The target was a DUF4952 domain-containing protein from an unclassified Symploca.

Target sequence: MLTRLLSSKNVPVMAYWQRKIVIVAMMIFSVSCHSITTKAAHTCEDFLAMWGEKPAELEFTNCKRVELPPGEGLVSSYVVKGSDAAEVEKLLQRKFGMAPLKFLCCGWEPILVVGEDNTSGNGSYVDKDGYSFEVTMHSEETLLNDRKDWPKIPEFHVRVTKYWGI

Starting minibinder sequence: NKDLKLLIRLLYQFIGKVKKFTKKYLKAKNAPSNDKDKQKRYIKFIIHRTDSIIDTLKAIKKTLEKL

All structures and binding outcomes described here were predicted by computation, and none was measured in an assay.

With Tyr12Phe + Phe45Lys, the binder's predicted hold on the target loosened sharply. In the starting design, Tyr12 in the first helix had rested against target Pro69, and Phe45 in the second helix against target Leu104 and Cys105. The mutant could not be placed reliably on the target, so neither its new contacts nor the share of each mutation could be assessed.

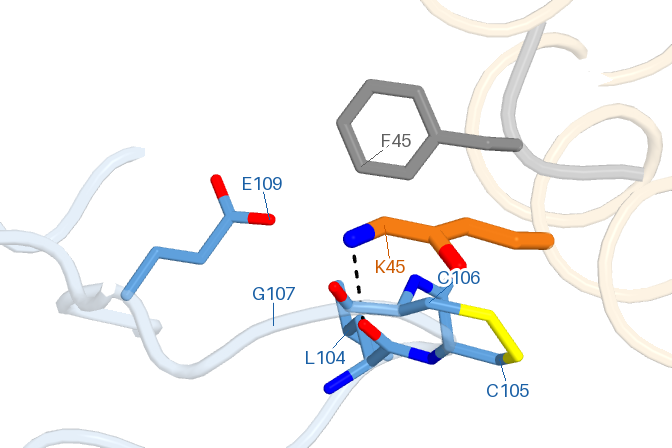
Phe45Lys near target Leu104, Cys105, Cys106 and Glu109, with the old side chain in gray, the new one in orange and target residues in blue. In every panel, a dashed line is a polar contact in that particular model; a bond that most other predictions lack is treated as absent in the text.

Phe45Tyr improved predicted binding over the starting design. The ring still lay against target Leu104 and Cys105, and the tyrosine also touched and hydrogen-bonded to target Glu109. Its hydroxyl probably supplied a polar partner for the carboxylate without sacrificing hydrophobic packing. Elsewhere, binder Arg9 exchanged a salt bridge with target Glu134 for hydrogen bonds to target Ser132 and the Ile166 backbone. This mutant became the parent sequence.

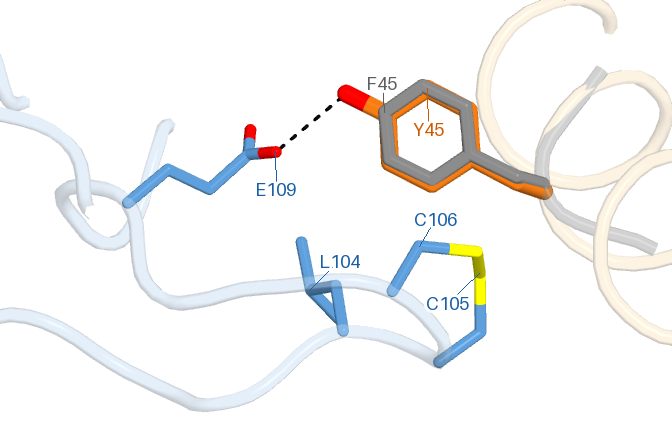
Phe45Tyr with target Leu104, Cys105, Cys106 and Glu109.

Tyr45Val + Ala59Ile produced much looser modelled binding than the parent sequence. Of the tyrosine's target partners, valine kept only Cys105, giving up Leu104 and Glu109. Binder Ile59, in the second helix, packed against target Val114 and Gly115, where alanine had only grazed Val114. That added contact apparently could not make up for the missing ring, although the mutations were not separated.

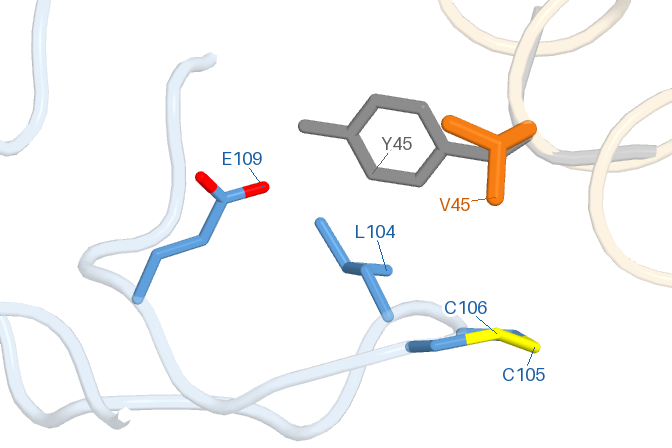
Tyr45Val with target Leu104, Cys105, Cys106 and Glu109.

The predicted effect of Asp3Arg + Phe21Trp on binding was favorable. Near the start of the first helix, Asp3 had only brushed target Asn118. Arginine lay against Asp117 of the same target loop and hydrogen-bonded to Thr119 and the backbone of Gly115 and Glu116. Further along the helix, Trp21 kept the phenylalanine's contact with target Cys106 and extended to Glu141. A long, positively charged donor suited an acidic loop, and a larger ring could cover more surface, so either may have contributed. Both were carried into the parent sequence.

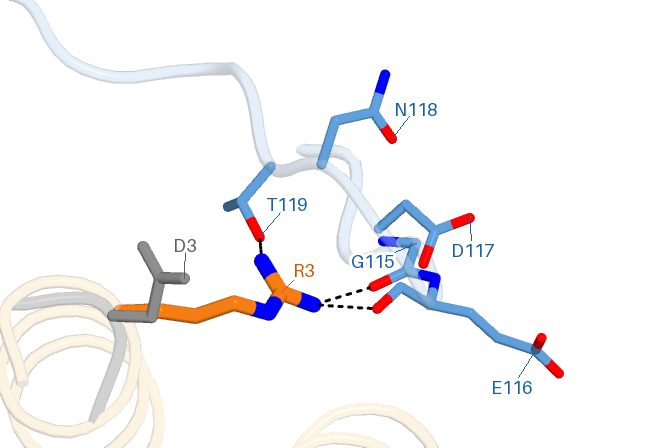
Asp3Arg with the target loop from Gly115 to Thr119, the old binder overlaid on the new pose.

Taken alone, Tyr45Lys was expected to bind far less tightly than the parent sequence. Lysine formed a salt bridge with target Glu109 and hydrogen-bonded to the backbone of target Leu104 and Cys105, but no longer packed against Leu104. Binder Gln13 also lost its hydrogen bonds to target Asn122 and Glu134. A complementary charge thus seemed a poor substitute for a broad aromatic face at this site.

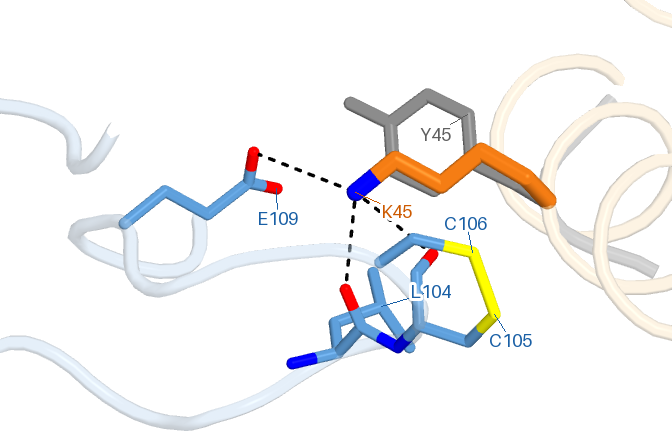
Tyr45Lys with target Leu104, Cys105, Cys106 and Glu109.

The Ile8Phe mutant tracked the parent sequence closely in predicted binding. Ile8, in the first helix, had packed against the target's terminal Ile166, whereas phenylalanine found no stable partner. Binder Phe14 also lost touch with target Val114. These contacts appeared dispensable, and the parent sequence was kept.

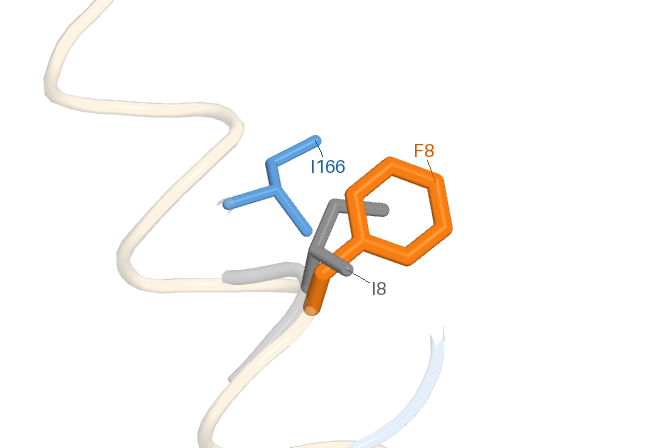
Ile8Phe with target Ile166.

With Asp37Glu + Tyr45Lys, the modelled grip on the target weakened greatly. Binder position 37, in the second helix, made no lasting target contact with either acid. Lys45 again paired with target Glu109, and this time packed against both Leu104 and Cys105, while binder Gln13 again lost target Asn122. Since Tyr45Lys alone had fared similarly, it was the likely cause, and touching the same residues as the ring was evidently not enough.

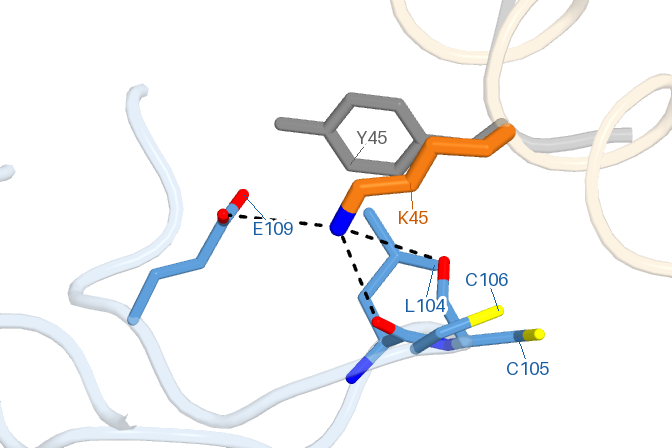
Tyr45Lys, in the mutant also carrying Asp37Glu, with target Leu104, Cys105, Cys106 and Glu109.

His48Thr brought no appreciable change in computed binding. His48, about a helical turn beyond binder Tyr45, had packed against target Leu104, which the shorter threonine scarcely reached. The contact was probably peripheral, perhaps because Tyr45 already covered that leucine. The mutation was not retained.

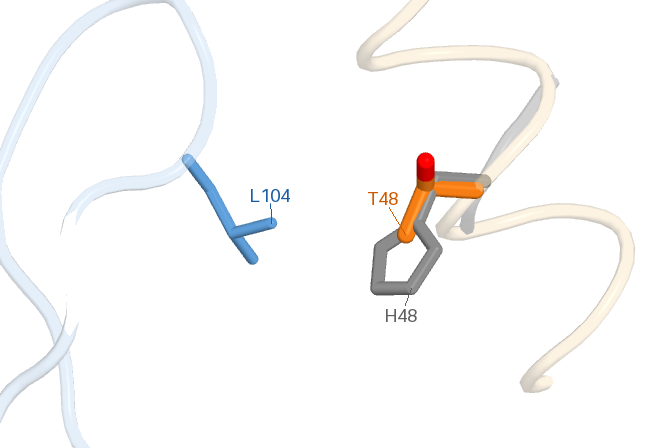
His48Thr with target Leu104.

Tyr12Phe + Arg49Met gave tighter predicted binding than the parent sequence. Phe12 rested on target Pro69 and Pro70 just as tyrosine had, suggesting that the hydroxyl was unnecessary there. In the second helix, Met49 gave up the arginine's salt bridge with target Glu109 and made no persistent contact of its own. Elsewhere, binder Arg3 gained a hydrogen bond to target Asn118, and binder Leu7 and Leu10 gained packing against target Val114 and Leu112, respectively, although binder Phe14 lost Val114. The mutated residues' own contacts did not explain the improvement. Both mutations entered the parent sequence.

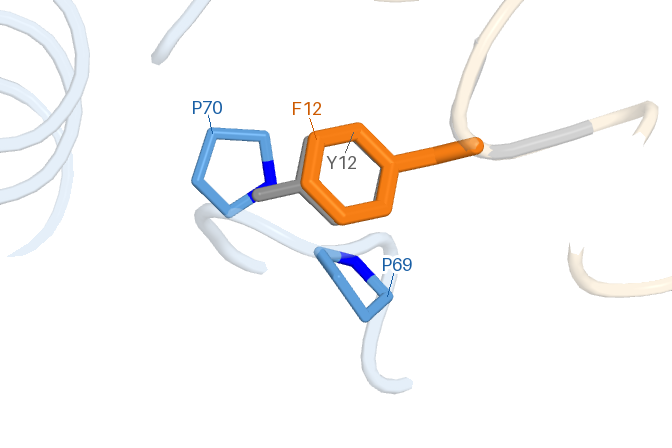
Tyr12Phe with target Pro69 and Pro70, the old binder overlaid on the new pose.

The computed effect of Leu4Met + Tyr42Met was strongly unfavorable. Binder position 4, in the first helix, had no consistent target contact before or after. Tyr42, in the second helix, had packed against target Cys106 and Glu141 and hydrogen-bonded to the latter, whereas methionine touched only Cys105. Neighboring binder Arg41 also lost target Leu143. Removal of the ring and its hydroxyl was the more plausible cause, but was not tested alone.

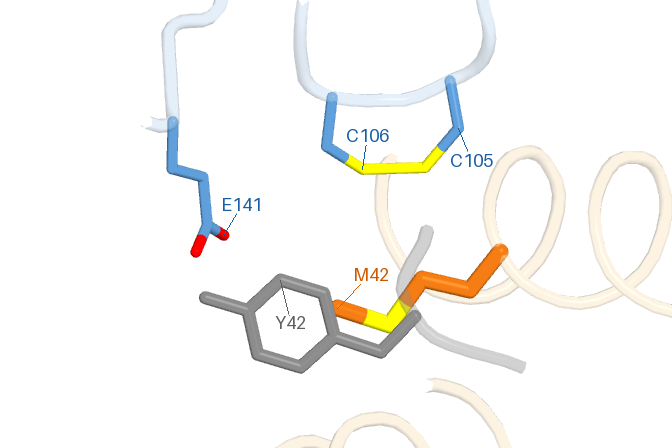
Tyr42Met with target Cys105, Cys106 and Glu141.

On its own, Leu10His was predicted to bind less tightly than the parent sequence. From the first helix, Leu10 had nestled against target Leu112, Val113, Val114 and Ser120. Histidine kept only Ser120 and added a hydrogen bond to target Glu134. The binder shifted, and its Leu6 and Leu7 lost their packing against target Asn118 and Val114. The polar ring presumably fitted this largely hydrophobic patch poorly.

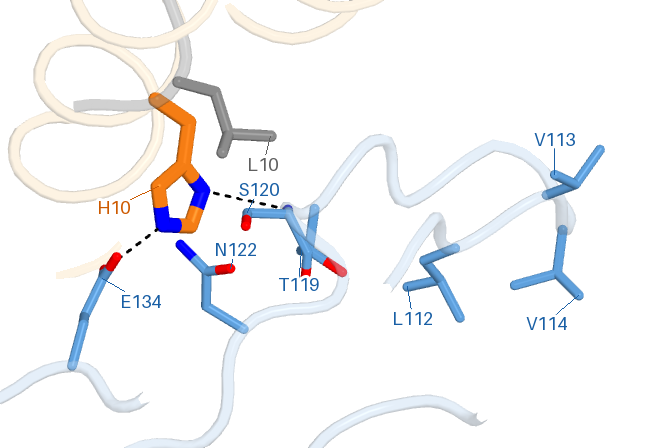
Leu10His with target Leu112, Val113, Val114, Ser120 and Glu134.

The Leu10Ile + Ile53Val mutant underperformed the parent sequence in modelled binding. Ile10 touched only target Thr119 in place of leucine's partners, and binder Leu6 and Leu7 lost the same contacts as with histidine. Binder position 53, in the second helix, stayed clear of the target with either residue. Although an indirect effect of Val53 could not be excluded, the result suggested that position 10 needed leucine's shape as well as its hydrophobicity.

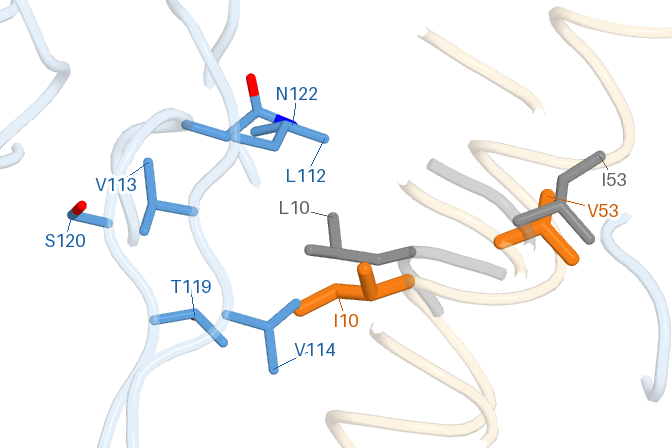
The Leu10Ile + Ile53Val mutant with target Leu112, Val113, Val114, Thr119 and Ser120.

With Leu4Ile, the binder's predicted hold on the target slackened. Neither side chain made a stable contact with the target, so the interface offered no explanation. Isoleucine branches close to the backbone and is less favorable in helices than leucine, which may have disturbed the start of the first helix.

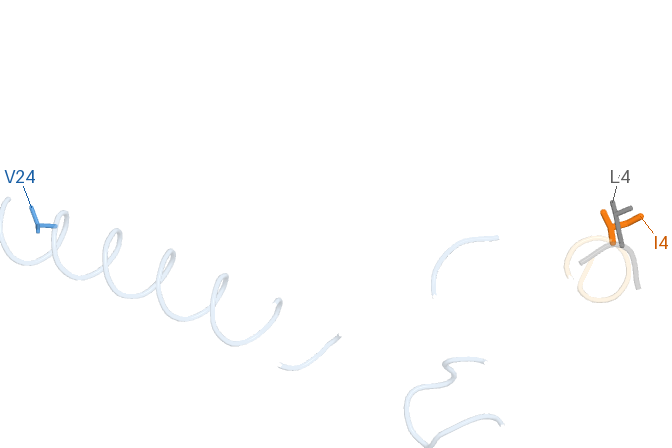
Leu4Ile with target Val24.

Arg3Gly was a regression from the parent sequence in computed binding. Arg3 had packed against target Val114 and Asn118 and hydrogen-bonded to Asn118 and the Gly115 backbone. Glycine kept none of this, and binder Leu7 and Leu10 lost target Val114 and Leu112, respectively. The arginine therefore seemed to anchor this end of the helix to the target loop, though glycine's flexibility may have added to the loss.

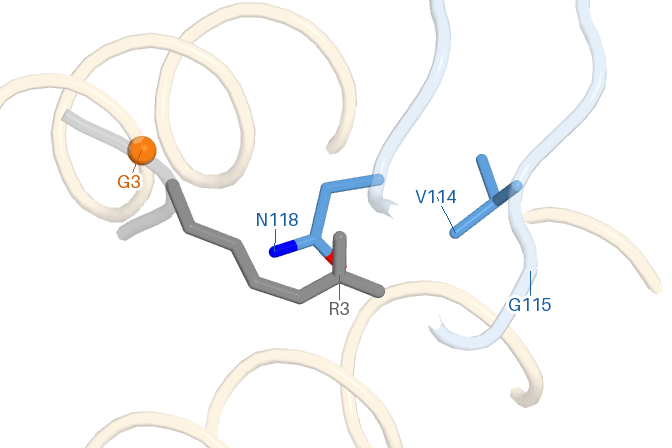
Arg3Gly with target Val114, Gly115 and Asn118.

Arg9Lys produced looser predicted binding than the parent sequence. Lysine, in the first helix, preserved the arginine's salt bridge with target Glu134 and its packing against target Tyr163. However, it lost the hydrogen bonds to target Ser132 and the Ile166 backbone, along with packing against Ile166. Because the charge was conserved, the difference probably lay in the guanidinium group, which can donate hydrogen bonds in several directions at once.

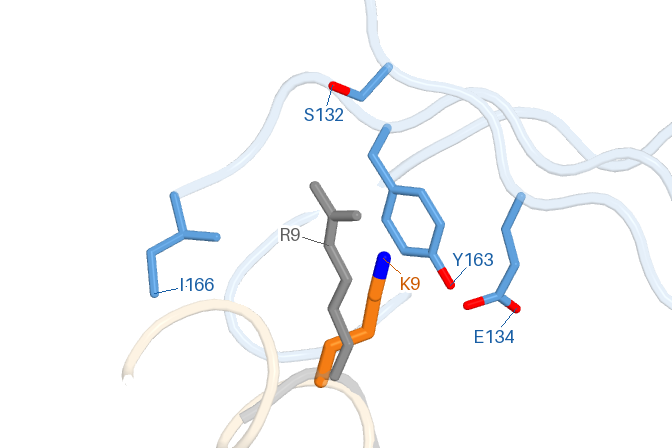
Arg9Lys with target Ser132, Glu134, Tyr163 and Ile166.

The modelled effect of Arg3Lys + Phe14Tyr was severely unfavorable. Lys3 held none of the arginine's contacts with target Val114, Gly115 and Asn118. Tyr14, in the first helix, lost the phenylalanine's packing against target Leu112. The binder moved on the target, and its Leu7, Leu10 and Gln13 lost target Val114, Leu112 and Asn122, respectively. Lysine may have been unable to reproduce arginine's hydrogen bonding, and a hydroxyl may have been unwelcome beside Leu112, but the two effects could not be separated.

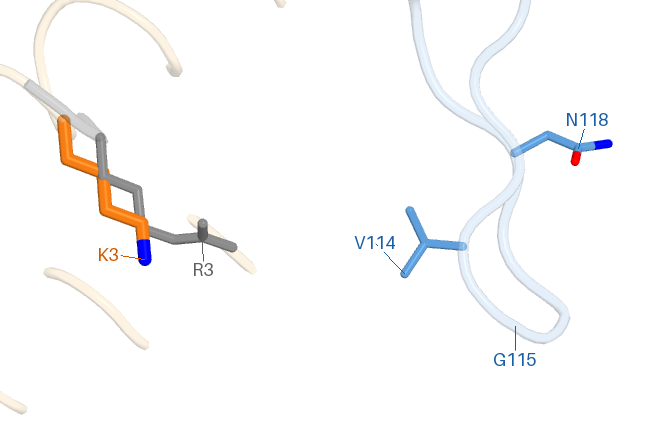
Arg3Lys with target Val114, Gly115 and Asn118.

The best design overall carried Asp3Arg + Tyr12Phe + Phe21Trp + Phe45Tyr + Arg49Met. It was predicted to bind far better than the starting design, with a confidently modelled interface.

Final sequence: NKRLKLLIRLLFQFIGKVKKWTKKYLKAKNAPSNDKDKQKRYIKYIIHMTDSIIDTLKAIKKTLEKL

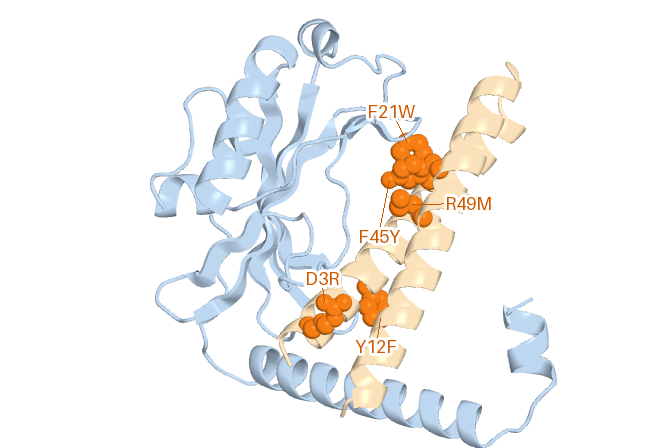
The whole final complex, with the target in pale blue, the binder in pale orange and side chains that differ from the start as orange spheres.

For this target, the predictions favored aromatic side chains on the binder's second helix. Tyrosine was preferred at position 45, covering target Leu104 and Cys105 while hydrogen-bonding to Glu109, and Tyr42 appeared to play a similar role at target Cys106 and Glu141. On the first helix, they favored arginine at position 3 for the target loop from Val114 to Asn118, arginine at position 9 for target Ser132, Glu134, Tyr163 and Ile166, and leucine at position 10 for the target patch from Leu112 to Val114.

The best design also placed rings at binder positions 12, 14 and 21, against the target's Pro69 and Pro70, Leu112, and Cys106, respectively, although their individual contributions were not isolated. Binder Gln13, Lys17 and Lys24 supplied polar contacts but were never varied. Positions 8 and 48 tolerated the substitutions tried, and position 49 did not need its salt bridge. The predictions argued against removing the ring at position 45 and probably at 42, substituting lysine for the interface arginines at 3 and 9, placing a polar or beta-branched residue at 10, and introducing isoleucine at 4.